Student: How does a small helical binder hold on to a patch of greasy side chains with charged residues all around it?

Tutor: It has to cover the nonpolar surface without stranding charges away from water. Here that patch belongs to a DUF6894 domain-containing protein from an unclassified Rhizobium. All the structures and binding outcomes we discuss are computed, and none is measured.

Student: The target sequence is MPIYFLHIRHSDSVDEDLEGASFDTLDEATSNAAGALRELVAQNLRAARQIDIYGIEITDPTGAVVASVSVEDAVLRELYQKDR

The starting 67-residue minibinder, our first working design, is SNALLEAFESREEFIEFLAEVFEGSEEFREIIEEAEEEAEEYEFDSPEELREAARQALIDFLRRILQ

Co-folded model of the target and the binder:
Amino acid sequence: MPIYFLHIRHSDSVDEDLEGASFDTLDEATSNAAGALRELVAQNLRAARQIDIYGIEITDPTGAVVASVSVEDAVLRELYQKDR
Amino acid sequence: SNALLEAFESREEFIEFLAEVFEGSEEFREIIEEAEEEAEEYEFDSPEELREAARQALIDFLRRILQ
């Protein structure tokens, strides 16, 4: 029942996740972060805005960075899987 | 992996392919329809201008992540 915090990186700032969420494993938290990044990209496209989303840093309750997911990995990995 | 990128003659060609895939999706069509209503509220000159802005945002993004 570990808690992870998924902080969103922009070009000049970070949106801190103050609530956090529980995942069974870091891999599940990482998969969730990738999905969130794809949704943020879609939201910006729907608003016809430039996409100022760069990635998610995942921290544990002590504030230690335990993983990170780049927006390019989130998007390109999805496209690679569809090609298969 | 890089196999997809190597199937195209240039990075620009790959970017245009991805943009066309997104534009053909049902989700993108719904985005444009909703944005046309917002254009009236947000002072865009036309729905086509909004559509072009969304397309340009997509192309700029793809260029960034495929550099």

What happens with S1E+L4F?

Tutor: It is a poorer predicted binder. Ser1, at the binder's tip, only grazes target Tyr80, while Leu4 in helix 1 rests against target Asp83. The variant has no reliable pose, so the effects of the new charge and the larger ring cannot be separated.

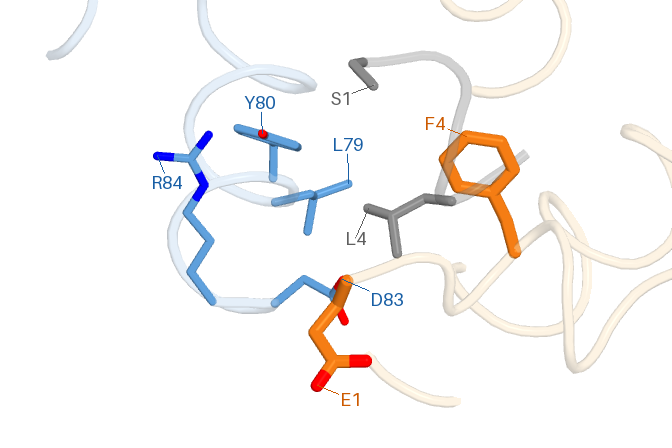
S1E+L4F overlaid on the earlier pose near target Tyr80 and Asp83, with old side chains gray, new ones orange and target residues blue. These views use one predicted model apiece and draw its polar contacts as dashes; some don't hold up in repeat predictions, and the text doesn't count them.

Student: What about I65Y, in helix 4?

Tutor: The calculation disfavors it. Ile65 sits against target Glu72, Val75 and Leu76. With tyrosine the model cannot place the binder confidently, perhaps because a long, polar-tipped ring fits poorly against that helix.

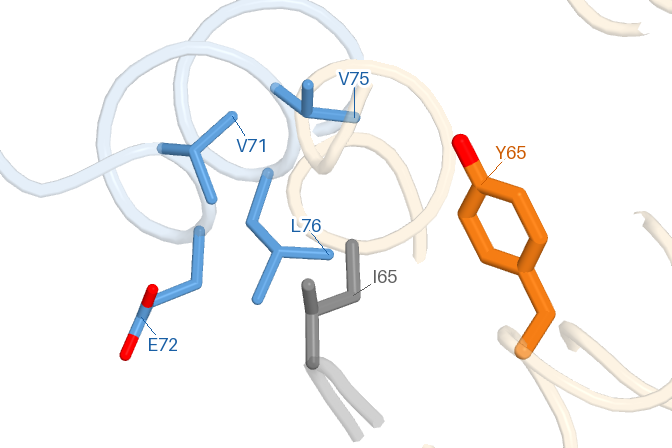
I65Y overlaid on the earlier pose beside target Glu72, Val75 and Leu76.

Student: And A57H+L58W, on the same helix?

Tutor: Predicted affinity is lower. Binder Ala57 skims target Leu45 and the loop from Arg49 to Ile51, and binder Leu58 leans on that same leucine. Two larger side chains may crowd the area, but the pose is too uncertain to tell.

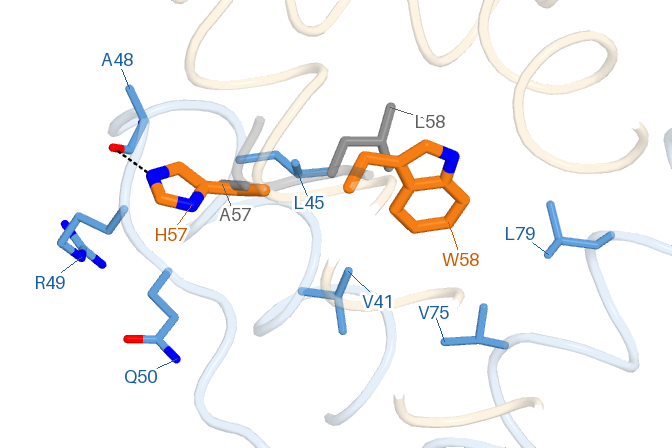
A57H+L58W near target Leu45, Ala48, Arg49 and Gln50.

Student: How does F61M+I65M fare?

Tutor: By the model, it is less likely to bind. Phe61 in helix 4 nestles among target Val41, Ile51, Val71 and Val75, with binder Ile65 alongside. The methionines keep the nonpolar character but yield no dependable pose, so shape may matter too.

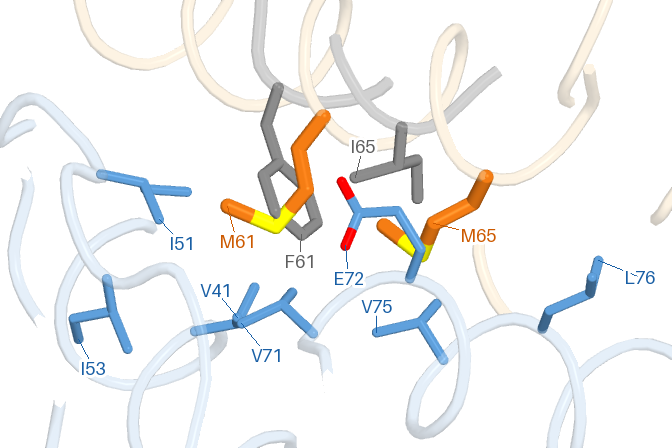
F61M+I65M among target Val41, Ile51, Val71, Val75 and Leu76.

Student: What does F61V do alone?

Tutor: The predicted effect is negative. Valine is probably too short to span the hydrophobic cluster that the ring reaches, and the binder's placement becomes uncertain.

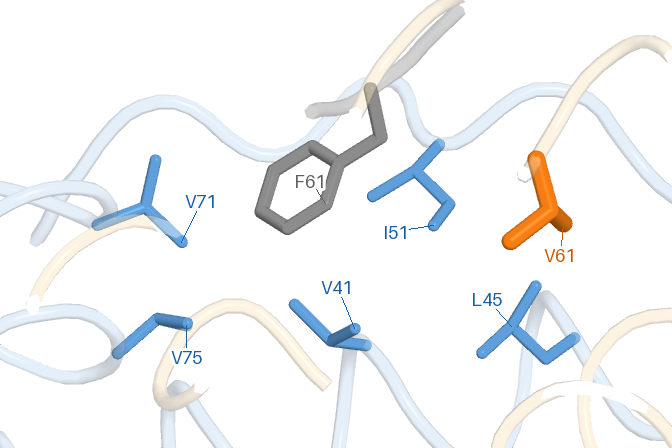
F61V overlaid on the earlier pose amid target Val41, Ile51, Val71 and Val75.

Student: And F61A?

Tutor: This is also a poorer predicted binder, with no settled pose. Alanine suits a helix, but its methyl group would leave the cluster largely uncovered. Together with valine, it suggests that the position needs bulk.

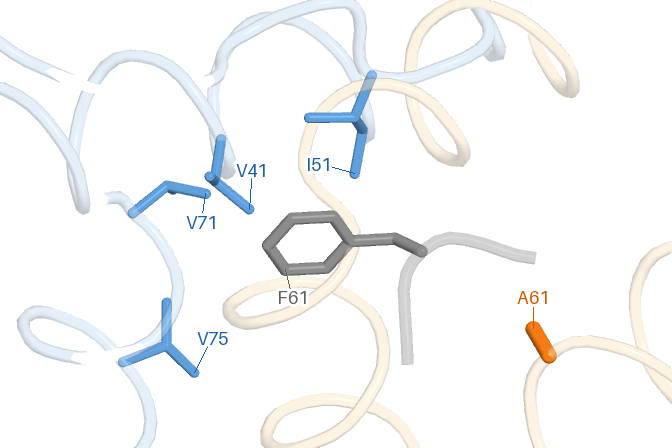
F61A overlaid on the earlier pose facing target Val41, Ile51, Val71 and Val75.

Student: What about E27R+L58E?

Tutor: The pair is disfavored by the calculation. Glu27 in helix 3 just brushes target Ala42, and binder Leu58 covers target Leu45. A carboxylate beside that leucine could be costly, but with a simultaneous charge reversal and no trustworthy pose, the cause stays open.

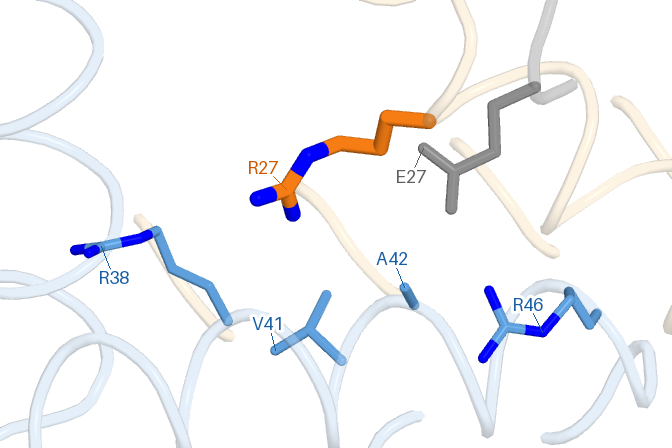
E27R overlaid on the earlier pose near target Arg38, Ala42 and Arg46.

Student: What comes of S1W?

Tutor: Predicted affinity drops. The serine hardly touches target Tyr80, and tryptophan gives no confident arrangement. The contacts do not explain this result.

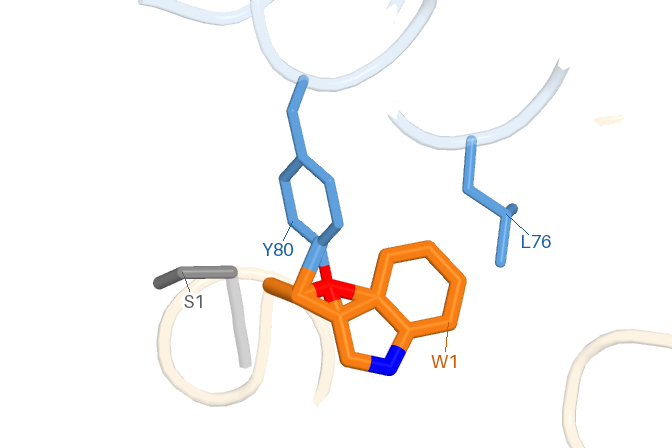
S1W near target Leu76 and Tyr80.

Student: How about L4M+A54I?

Tutor: It is a better predicted binder and becomes the working design. Met4 keeps the leucine's contact with target Asp83 and also reaches Tyr80. In helix 4, Ile54 retains the alanine's contact with target Ala48 and adds Leu45, which binder Leu58 releases. Elsewhere, binder Glu27 forms a salt bridge with target Lys82, and binder Glu34 and Ala35 settle against target Arg46. Broader nonpolar coverage plausibly helps, though neither edit can be credited alone.

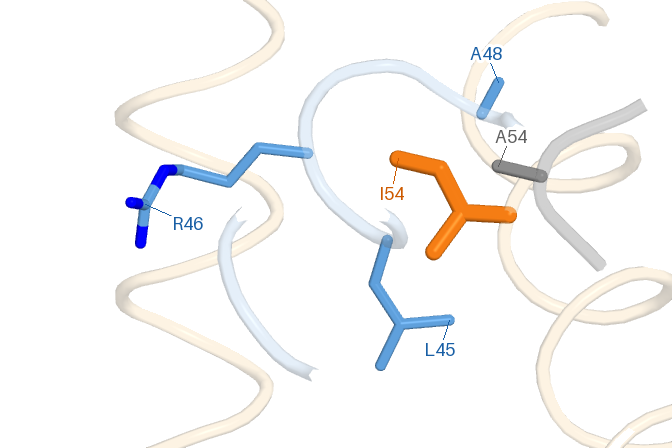
A54I beside target Leu45, Arg46 and Ala48.

Student: From there, what does F17M+R64E do?

Tutor: The predicted effect is strongly negative, and no reliable pose remains. Phe17 in helix 2 lies against target Asp83. Arg64 in helix 4 hydrogen-bonds to the backbone of target Ile53 and rests on Tyr54. Glutamate cannot donate that bond and might be repelled by target Asp52, but losing the ring at binder position 17 could matter too.

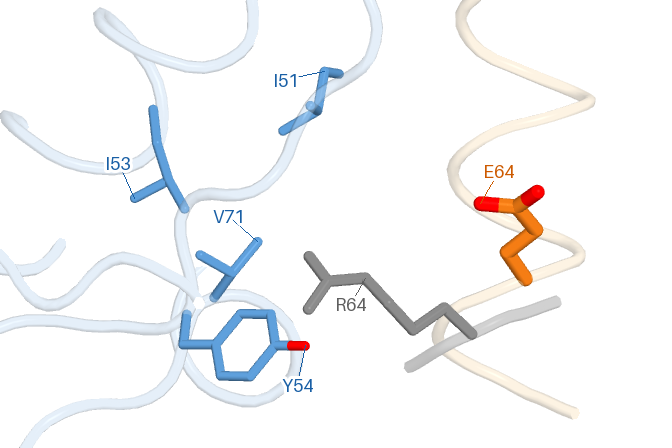
R64E near target Ile51, Ile53 and Tyr54.

Student: And R64Y by itself?

Tutor: The model rates it less likely to bind. The new tyrosine both lies against target Tyr54 and hydrogen-bonds to it, while the arginine's bond to the target Ile53 backbone disappears. The exchange apparently does not pay.

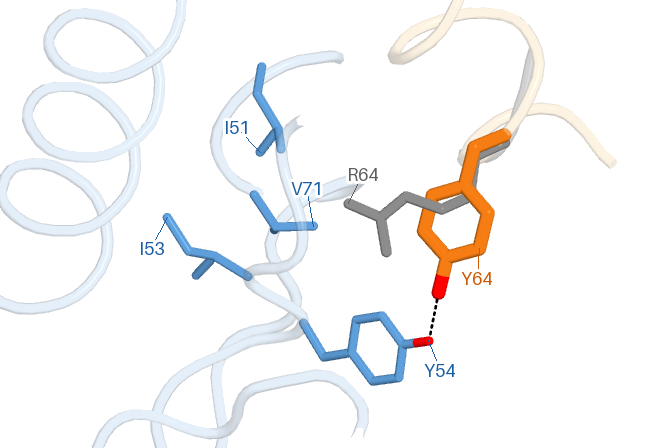
R64Y beside target Ile53 and Tyr54.

Student: What about R64F?

Tutor: Predicted affinity is higher, and this edit is carried forward. Phe64 also gives up the backbone bond, but it lies across target Asp52, Ile53 and Tyr54. Binder Ala57 and Leu58 gain contacts with target Ala48 and Leu45 respectively, while binder Leu66 leaves target Leu76. Tyrosine differs only by a hydroxyl, which may hold its ring in a less snug position.

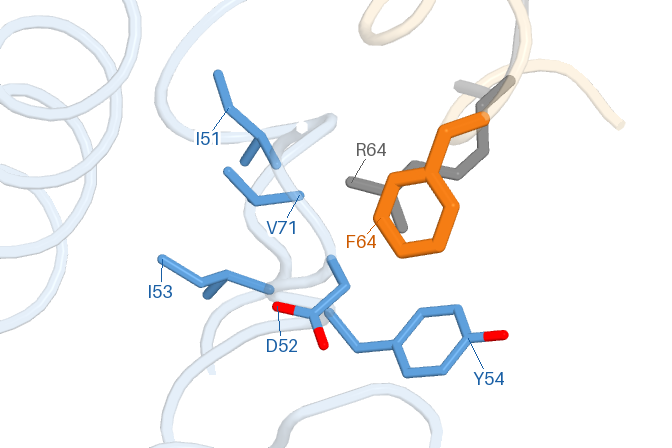
R64F against target Asp52, Ile53 and Tyr54.

Student: What if F64A follows?

Tutor: The calculation disfavors it, so Phe64 stays. Alanine makes no lasting target contact, although binder Leu18 picks up target Tyr80. This suggests that the ring's own packing contributes, beyond simply removing the arginine.

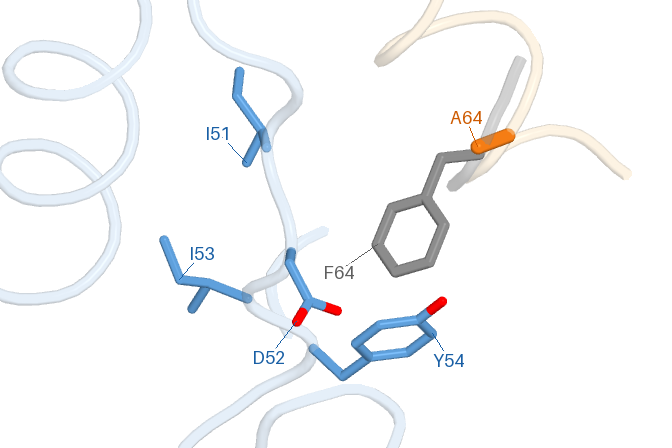
F64A opposite target Asp52, Ile53 and Tyr54.

Student: How does V21R fare, in helix 2?

Tutor: The predicted effect is positive, and it joins the working design. Val21 scarcely reaches target Leu79, whereas arginine rests on it and forms a salt bridge with target Asp83. A long hydrocarbon stem with a charged tip seems well suited to a leucine near an acid.

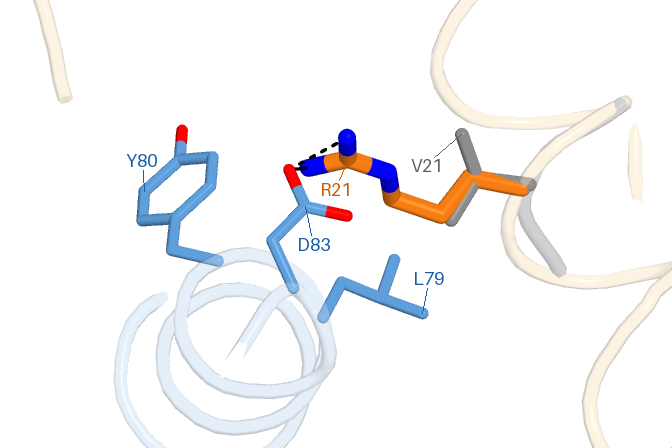
V21R near target Leu79, Tyr80 and Asp83.

Student: And R21K+A53V?

Tutor: That gives a poorer predicted binder. Lysine keeps the charge but loses the salt bridge, only skimming target Leu79, Lys82 and Arg84. Val53 in helix 4 grazes target Ala48, just as alanine does. The lost bridge is a plausible cause, though the edits are not separated.

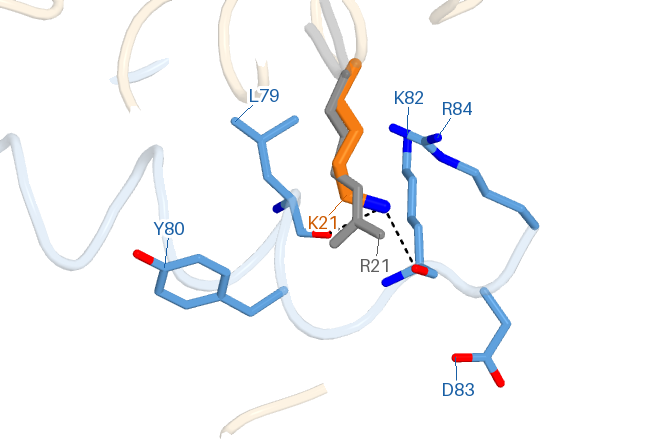
R21K near target Leu79, Lys82, Asp83 and Arg84.

Student: What does R21S do?

Tutor: Predicted affinity is far lower. Serine barely reaches target Asp83, and both the salt bridge and the packing on target Leu79 are gone. It offers neither the length nor the charge that this spot appears to reward.

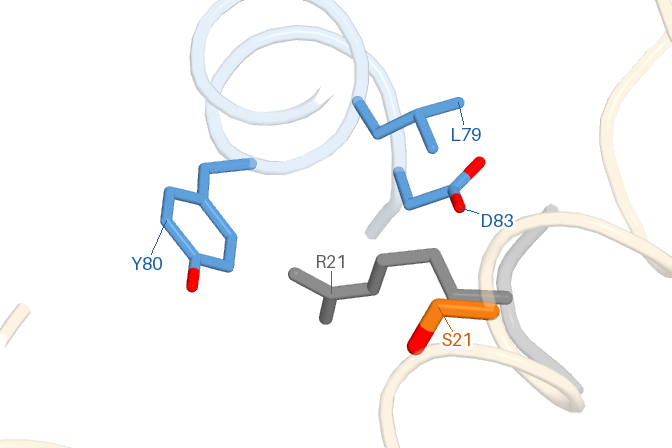
R21S near target Leu79, Tyr80 and Asp83.

Student: Which design comes out best overall?

Tutor: The one carrying L4M+V21R+A54I+R64F. It is a far better predicted binder than the start, with a confidently modelled interface. Its sequence is SNAMLEAFESREEFIEFLAERFEGSEEFREIIEEAEEEAEEYEFDSPEELREAIRQALIDFLRFILQ

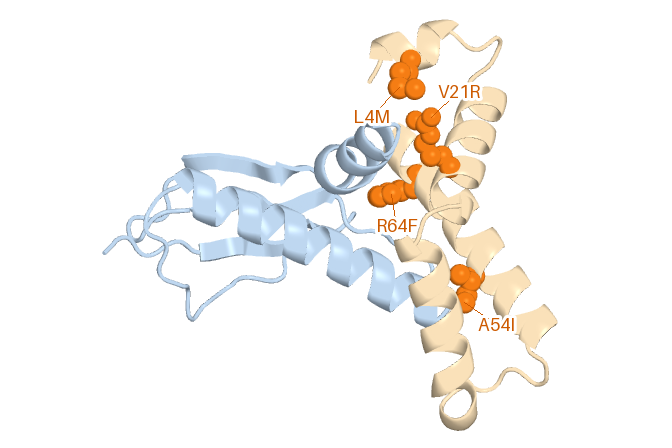
The whole final complex, with the target pale blue, the binder pale orange and side chains that differ from the start as orange spheres.

Student: So what does this target want from a binder?

Tutor: The predictions favor a hydrophobic center supplied by helix 4. Binder Phe61 fills the cluster of target Val41, Ile51, Val71 and Val75, Ile65 meets target Glu72 and Leu76, and Phe64 covers target Asp52 to Tyr54. Around them, binder Phe22, Ile31 and Ile54 cover target Leu45, while binder Met4 and Leu18 meet target Tyr80.

At the rim, the model favors a long arginine at binder position 21, lying on target Leu79 and pairing with Asp83. Binder Glu34 also pairs with target Arg46, though no variant tests that bridge. Binder Glu27 ends up near the like charge of target Glu78, a possible weak point.

The calculations argue against small side chains at binder positions 21, 61 and 64, tyrosine at 64 or 65, and tryptophan at 1. They favor nonpolar side chains that match the surface's shape, with charges placed where they can reach a partner.